# Fitting a nanobody to a Rhodococcus SHSP domain

This site on the Rhodococcus SHSP domain-containing protein mixes greasy strand residues with charged side chains. A binder must cover the former without burying the latter unpaired. All structures and binding outcomes here come from computation, not measurement.

Target sequence: MAWPIGRHADMAQSDPFRIWDSWTPPVTVEETADSYVVEAEVPGVPRENIDVNLSGNELSIEGEITERKRVGLIRHQTRRTGQFRYRATLPGEVDGDKVAALLENGMLRVEIGKAEAARARRIEITSG

Starting nanobody: DVQLVESGGGLVHPGGSLRLSCAASGRTSSVKGMGWFRQAPGKDREFVAAIGWLGGITYYADSVQGRFTISRDNDKNSVYLQMNSLKPEDTAVYYCAATRRILLSDNEKDYDYWGRGTQVTVSS

Modelled complex:
Amino acid sequence: MAWPIGRHADMAQSDPFRIWDSWTPPVTVEETADSYVVEAEVPGVPRENIDVNLSGNELSIEGEITERKRVGLIRHQTRRTGQFRYRATLPGEVDGDKVAALLENGMLRVEIGKAEAARARRIEITSG
Amino acid sequence: DVQLVESGGGLVHPGGSLRLSCAASGRTSSVKGMGWFRQAPGKDREFVAAIGWLGGITYYADSVQGRFTISRDNDKNSVYLQMNSLKPEDTAVYYCAATRRILLSDNEKDYDYWGRGTQVTVSS
């Protein structure tokens, strides 16, 4: 029933400054003793369409799902496409040299090392 | 800028093992990942394996999965490729490569720095 879209997506109502909102993928952020681990669900997104950046303690994950060519009429759609974005300020200081990410099976995994001073410590007591 | 030097190539019988090393020097703080590519005679260069800073992120080509292991020394700017159960099809020049991209890739165009390569020959 009625999603609030016009016929033909408001092509008759010119708006040269459409505000393009990106969607946010589902994300888990995990903190370990030495790191932050961020997992984002980005099914169907090729590696070249994803940017992962870390500036200070701010992580950004951005990208785009490109529409495939279609020959039919879309009757129903709940799958998100187009631009996506996730940004997070990590709660502690991080080491910008200790970051890596991998895309596998539609899951983007980013591992970010904590700065030395922010890492959890185990205190070992030795009798000498 | 960043210089990569491979070592450890050689001649080995089928079923044998070799360990390749790649030492990085220069402005290595910009390097986010390192990997290996290979090129057999008459073929395009193809991805073999890549590893990120934290060592827990590794990525392998299907053709080497289970036989090759990429690793790195966190105290040194060195990456290793342990190659086991070698086959004649593994014969190639193996190149070390480094990327400034956080997201590891199997596309050679995403790698900014390249070594000169080391020959691996698997032959009876």

Numbering is sequential along each chain, not by an antibody scheme. Residues belong to the binder unless marked as the target's. Each round changes the parent sequence, the best design so far.

## Round 1: W to E at position 53, R to W at position 101

Q: W53 in CDR2 rests against target K98, while R101 in CDR3 grazes target R47. What's the predicted effect of these swaps on binding?

A: Strongly negative. No reliable complex emerges. Lost aromatic packing may contribute, but neither swap is tested alone.

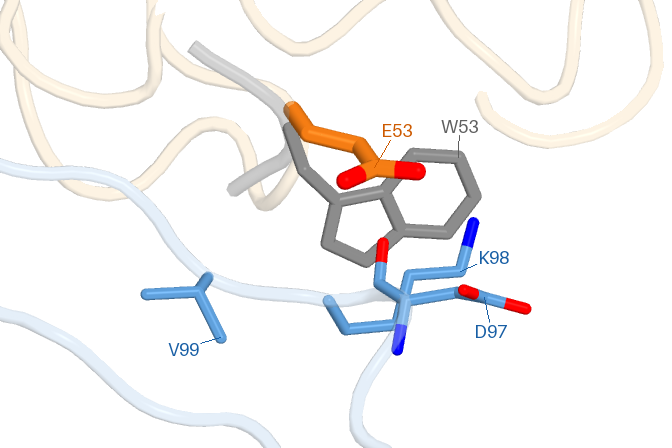
W to E at position 53, with the old side chain gray, the new one orange, and target D97, K98 and V99 blue. In every panel, a dashed line is a polar contact in that particular model; some don't hold up in repeat predictions, and the text doesn't count them.

## Round 2: Y to R at position 59

Q: Y59 in CDR2 hydrogen-bonds to target R47 and lies against it and target L102. How would binding shift with arginine here?

A: It would likely weaken greatly. The binder's placement becomes uncertain, plausibly because target R47 repels the new positive charge.

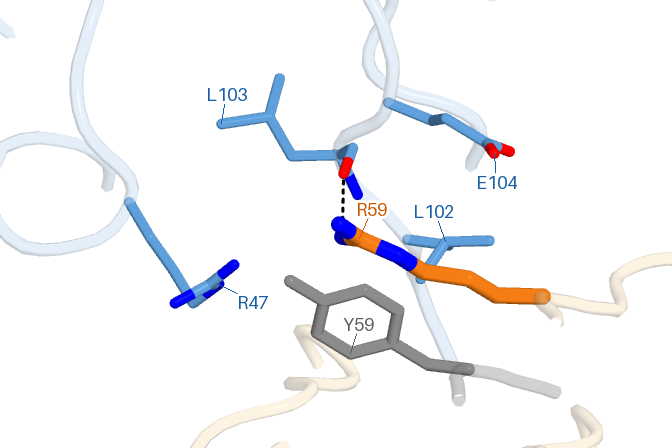
Y to R at position 59, near target R47 and L102.

## Round 3: R to P at position 101, D to E at position 106

Q: In CDR3, R101 brushes target R47 and D106 forms a salt bridge with it. Are these swaps likely to reinforce the interaction?

A: No, it is predicted to be severely undermined, with no dependable pose. Proline may distort the loop, or the longer glutamate may misplace its charge.

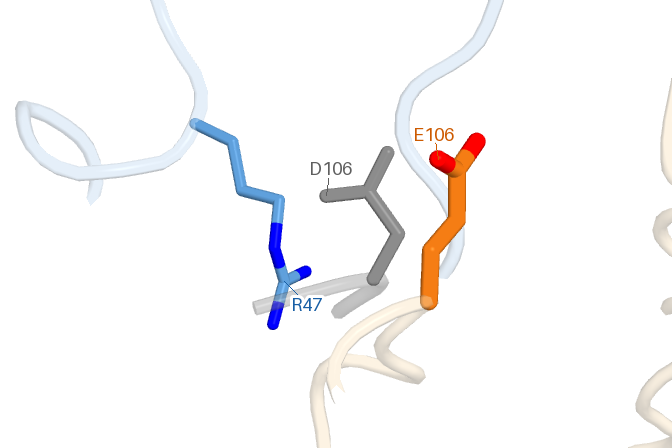
D to E at position 106, beside target R47.

## Round 4: Y to R at position 59, L to N at position 103

Q: Y59 touches target R47 and L102, and L103 in CDR3 nestles among target R47, I50 and A101 through L103. Plainly, do these swaps help or harm predicted binding?

A: They harm it badly, leaving no credible pose. Arginine was already damaging alone, so the cost of polar asparagine in this greasy patch is unknown.

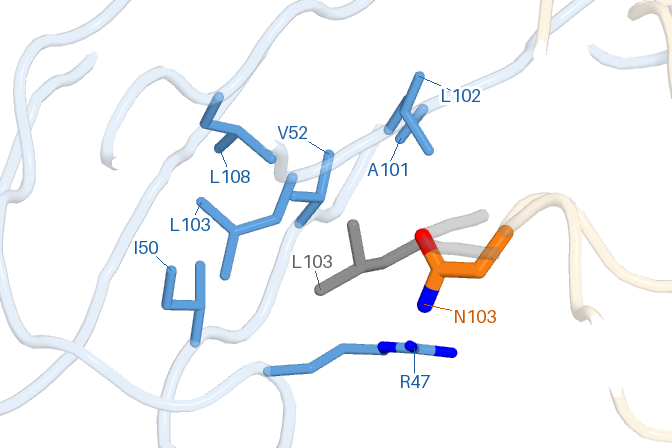
L to N at position 103, among target R47, I50, V52 and L108.

## Round 5: Y to W at position 59, I to L at position 102

Q: Y59 hydrogen-bonds to target R47. I102 in CDR3 contacts target V52, N53, V99 and A100, and pairs backbones with target A101. Could you say whether these swaps are favourable?

A: No, they are predicted to be very unfavourable, and the docking is unresolved. Losing tyrosine's hydroxyl or moving isoleucine's branch could each matter.

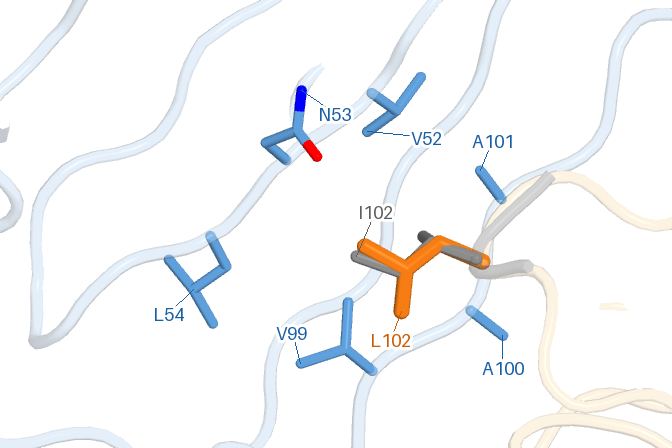
I to L at position 102, near target V52, V99 and A101.

## Round 6: S to H at position 29, I to V at position 57

Q: S29 in CDR1 skims target D97, and I57 in CDR2 covers target A100, A101, L102 and E111. What's the computed effect on binding?

A: Negative. No trustworthy pose results. Valine may cover the strands less fully, though histidine could also be responsible.

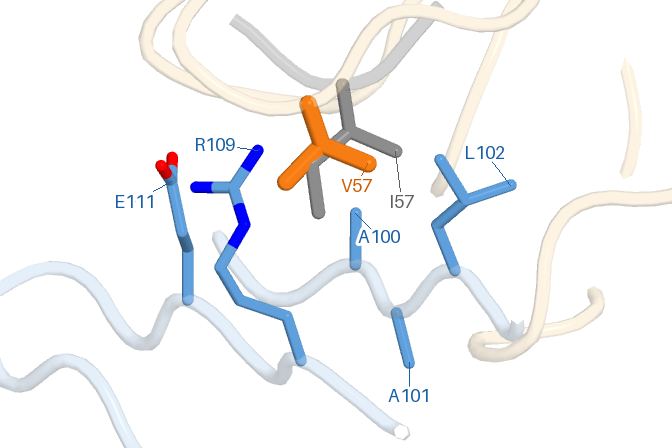
I to V at position 57, near target A100, L102 and E111.

## Round 7: I to W at position 57, L to Q at position 104

Q: I57 lies across the target's strands, while the backbone of L104 in CDR3 hydrogen-bonds to target R47 and A101. How would binding shift?

A: It is expected to weaken sharply, with no clear placement. Glutamine can make the same backbone bonds, so crowding by tryptophan is a plausible but unproven cause.

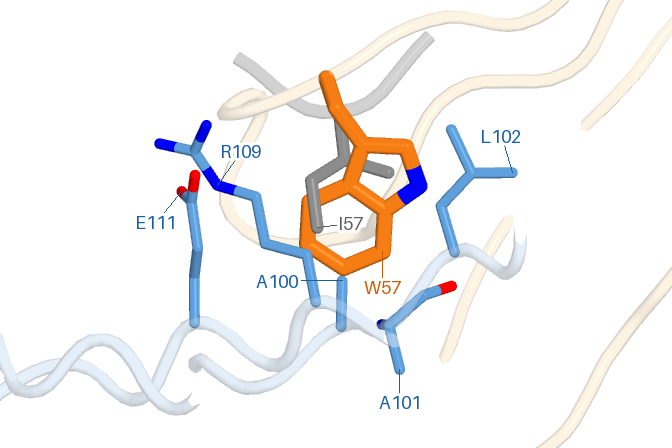
I to W at position 57, laid onto the earlier design's pose beside target A100, L102 and E111.

## Round 8: K to I at position 32, L to I at position 103

Q: K32 in CDR1 hydrogen-bonds to the backbone of target G96 and touches target V99. L103 meets target R47, I50 and A101 through L103. Is the interaction likely to be reinforced?

A: Yes, the model has it reinforced, and both swaps enter the parent sequence. I32 contacts target V99 and A100, and I103 trades target L102 and L103 for target V52 and L108. S105 gains a hydrogen bond to target R47, while I102 leaves target N53. Isoleucine may fit the hydrophobic patch better, but the swaps' contributions cannot be separated.

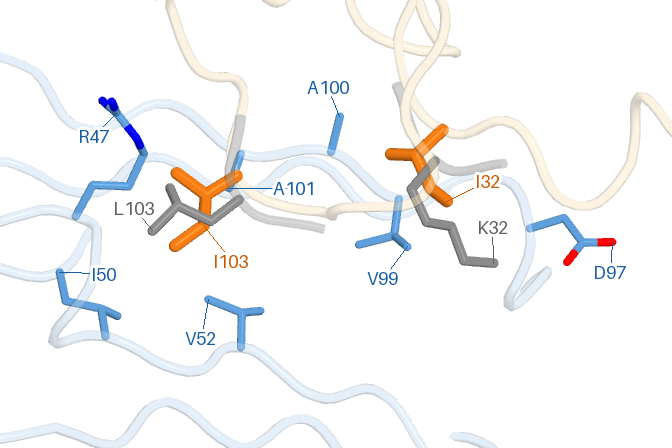
L to I at position 103 and K to I at position 32, with target R47, I50, V52 and V99.

## Round 9: L to H at position 54

Q: L54 in CDR2 leans on target E111. Does histidine help or harm predicted binding?

A: It harms it greatly. H54 lies against target K98 instead, and both G56 and I57 lose contact with target R109. The rigid ring may push CDR2 out of place.

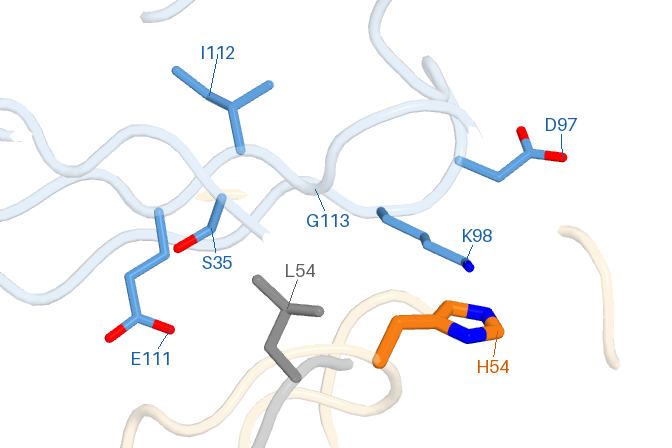
L to H at position 54, near target K98 and E111.

## Round 10: S to H at position 29, I to R at position 57

Q: S29 just reaches target D97, and I57 spans target A100 through L102, R109 and E111. Would these swaps be favourable?

A: No, they are computed to be highly unfavourable, with no convincing complex. Round 6 shared the histidine and suffered less, suggesting that arginine suits position 57 less than valine, although the parent sequence has since changed.

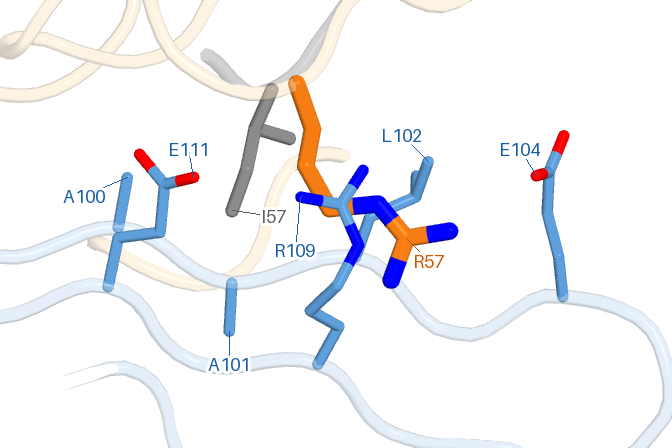
I to R at position 57, laid onto the earlier design's pose beside target L102, R109 and E111.

## Round 11: G to K at position 56, D to E at position 106

Q: The backbone of G56 in CDR2 hydrogen-bonds to target R109, and D106 pairs with target R47. What's the predicted effect on binding?

A: Strongly negative, and the binder cannot be reliably placed. The loop may need glycine's flexibility, or the salt bridge may need aspartate's length.

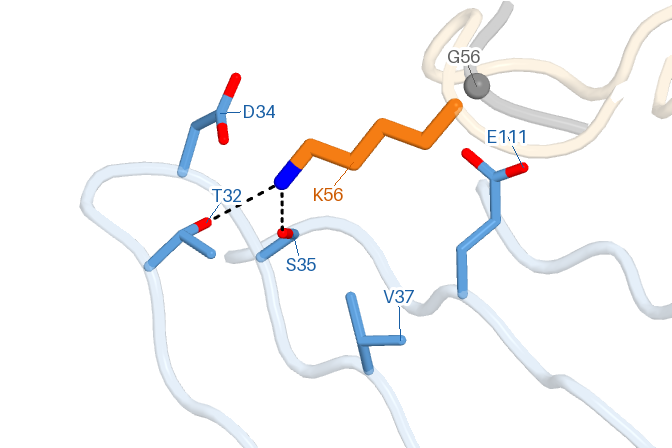
G to K at position 56, near target D34, S35 and E111.

## Round 12: I to L at position 103, D to Q at position 106

Q: I103 touches target R47, I50, V52, A101 and L108, and D106 salt-bridges target R47. How would modelled binding shift?

A: It would likely weaken. Leucine loses target I50, V52 and L108, Q106 makes no lasting contact, and S105 loses its hydrogen bond. Lost charge pairing and poorer packing may both contribute.

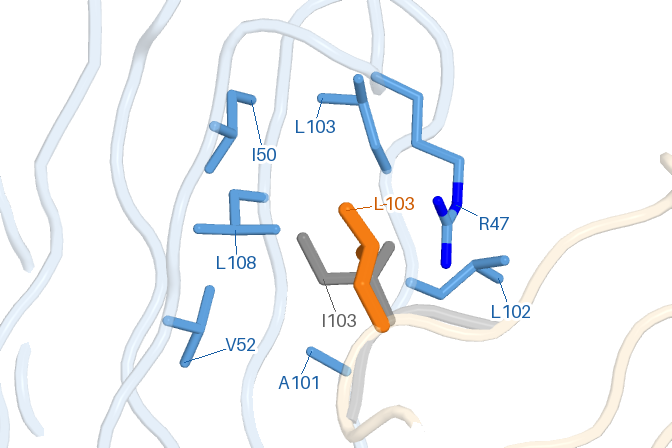
I to L at position 103, among target I50, V52 and L108.

## Round 13: G to R at position 56, I to P at position 102

Q: G56 bonds to target R109 through its backbone. I102 covers target V52, V99 and A100 and pairs backbones with target A101. Is the interaction likely to be reinforced?

A: No, it is predicted to be badly undermined, with no settled pose. Proline lacks an amide hydrogen and may disrupt the pairing, while arginine may strain CDR2.

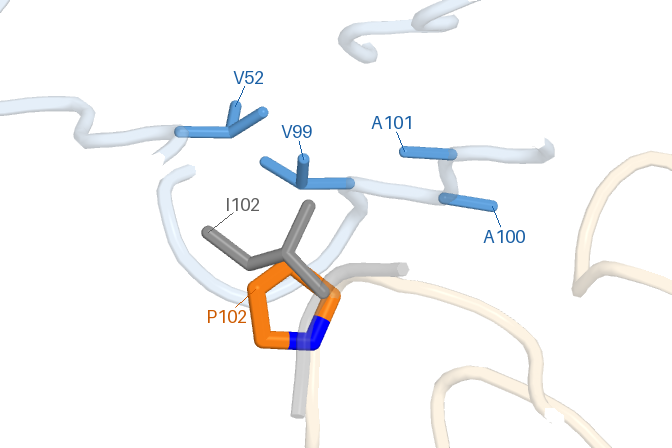
I to P at position 102, near target V52, V99, A100 and A101.

## Round 14: L to H at position 54, I to V at position 103

Q: L54 touches target E111, and I103 fills the patch around target I50, V52 and L108. Do these swaps help or harm expected binding?

A: They harm it severely, and the bound arrangement is uncertain. Histidine alone was very costly, so this says little about valine.

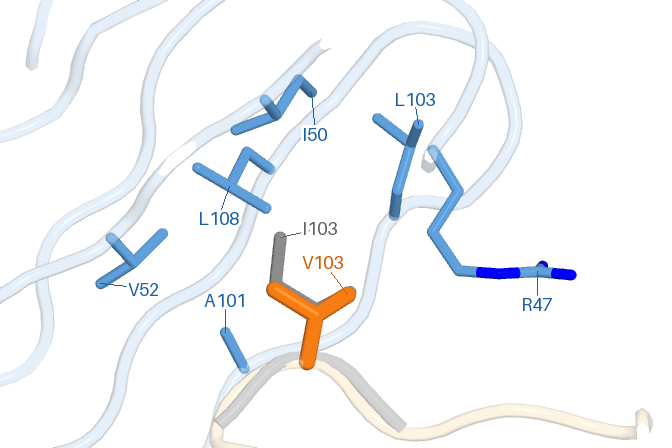
I to V at position 103, among target I50, V52 and L108.

## Round 15: S to G at position 30, I to K at position 32

Q: In CDR1, S30 has no stable contact, and I32 rests on target V99 and A100. Could you say whether these swaps are favourable?

A: Yes, they are predicted to be favourable, and both are carried forward. The restored K32 salt-bridges target D97, which G30 grazes and S29 now hydrogen-bonds. L54 gains target K98, while G56 loses its bond to target R109. Glycine may let the loop settle against the aspartate, though neither swap is isolated.

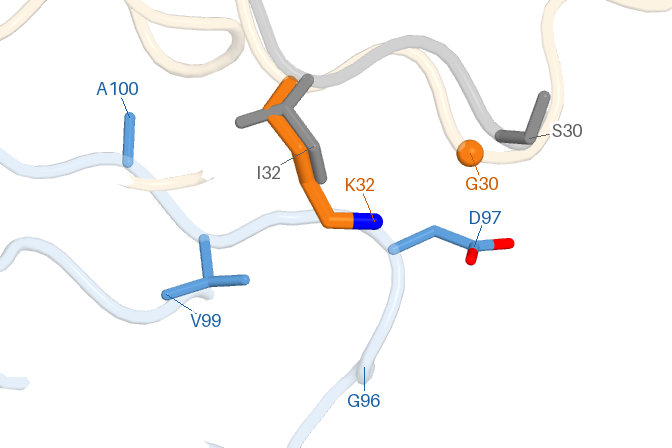
I to K at position 32 and S to G at position 30, near target G96, D97 and V99.

## Round 16: S to Y at position 105

Q: S105 in CDR3 touches and hydrogen-bonds to target R47. What's the predicted effect on binding?

A: Negative. Y105 keeps the contact but loses the bond, and I103 slips off target L108. The ring probably carries the hydroxyl too far out.

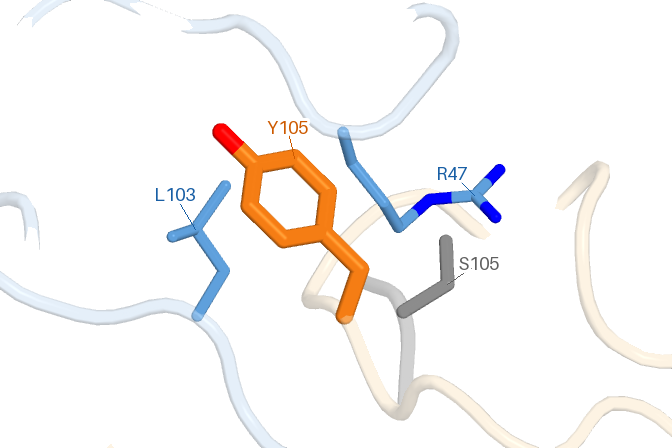
S to Y at position 105, beside target R47 and L103.

## Round 17: L to S at position 54

Q: L54 now lies against target K98, E111, I112 and G113. How would modelled binding shift with serine?

A: It would probably strengthen, and the swap is kept. S54 hydrogen-bonds to target E111. W53 gains packing with target S35 and V99 and a bond to the backbone of target K98. G56 loses a backbone bond to target E111, and I57 leaves target L102. A small polar residue apparently satisfies the glutamate while making room for tryptophan.

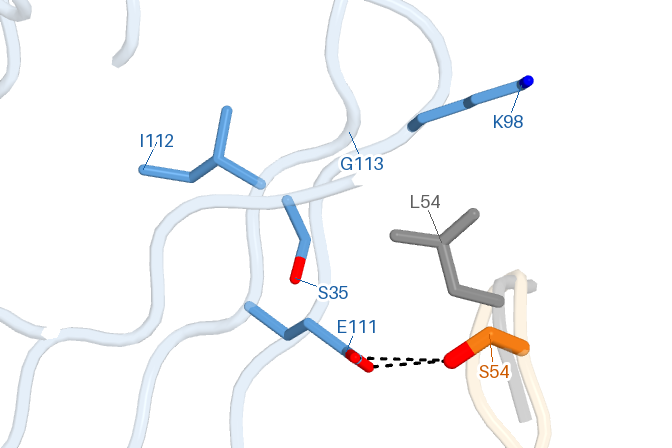
L to S at position 54, near target S35, K98 and E111.

## What this target wants

The best design comes from round 17 and is predicted to bind far better than the start. It carries S to G at position 30, L to S at position 54 and L to I at position 103.

Final sequence: DVQLVESGGGLVHPGGSLRLSCAASGRTSGVKGMGWFRQAPGKDREFVAAIGWSGGITYYADSVQGRFTISRDNDKNSVYLQMNSLKPEDTAVYYCAATRRIILSDNEKDYDYWGRGTQVTVSS

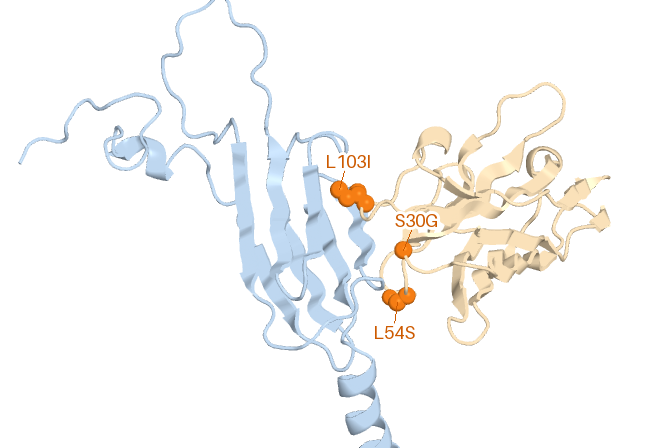
The final complex, with the target pale blue, the binder pale orange, and side chains that differ from the start as orange spheres.

In CDR3, the predictions favour isoleucines at 102 and 103 over the hydrophobic patch around target V52, with the backbones of 102 and 104 bonded to target A101. Target R47 is best served by a small hydroxyl at 105 and aspartate at 106.

In CDR2, they favour aromatic residues at 53 and 59, serine at 54 for target E111, glycine at 56 and isoleucine at 57. In CDR1, S29 and G30 hydrogen-bond to target D97, while K32 rests on target V99.

Single swaps argue against histidine at 54, arginine at 59 and tyrosine at 105. Less certainly, paired swaps argue against proline at 101 or 102, large residues at 56 or 57, and replacing D106.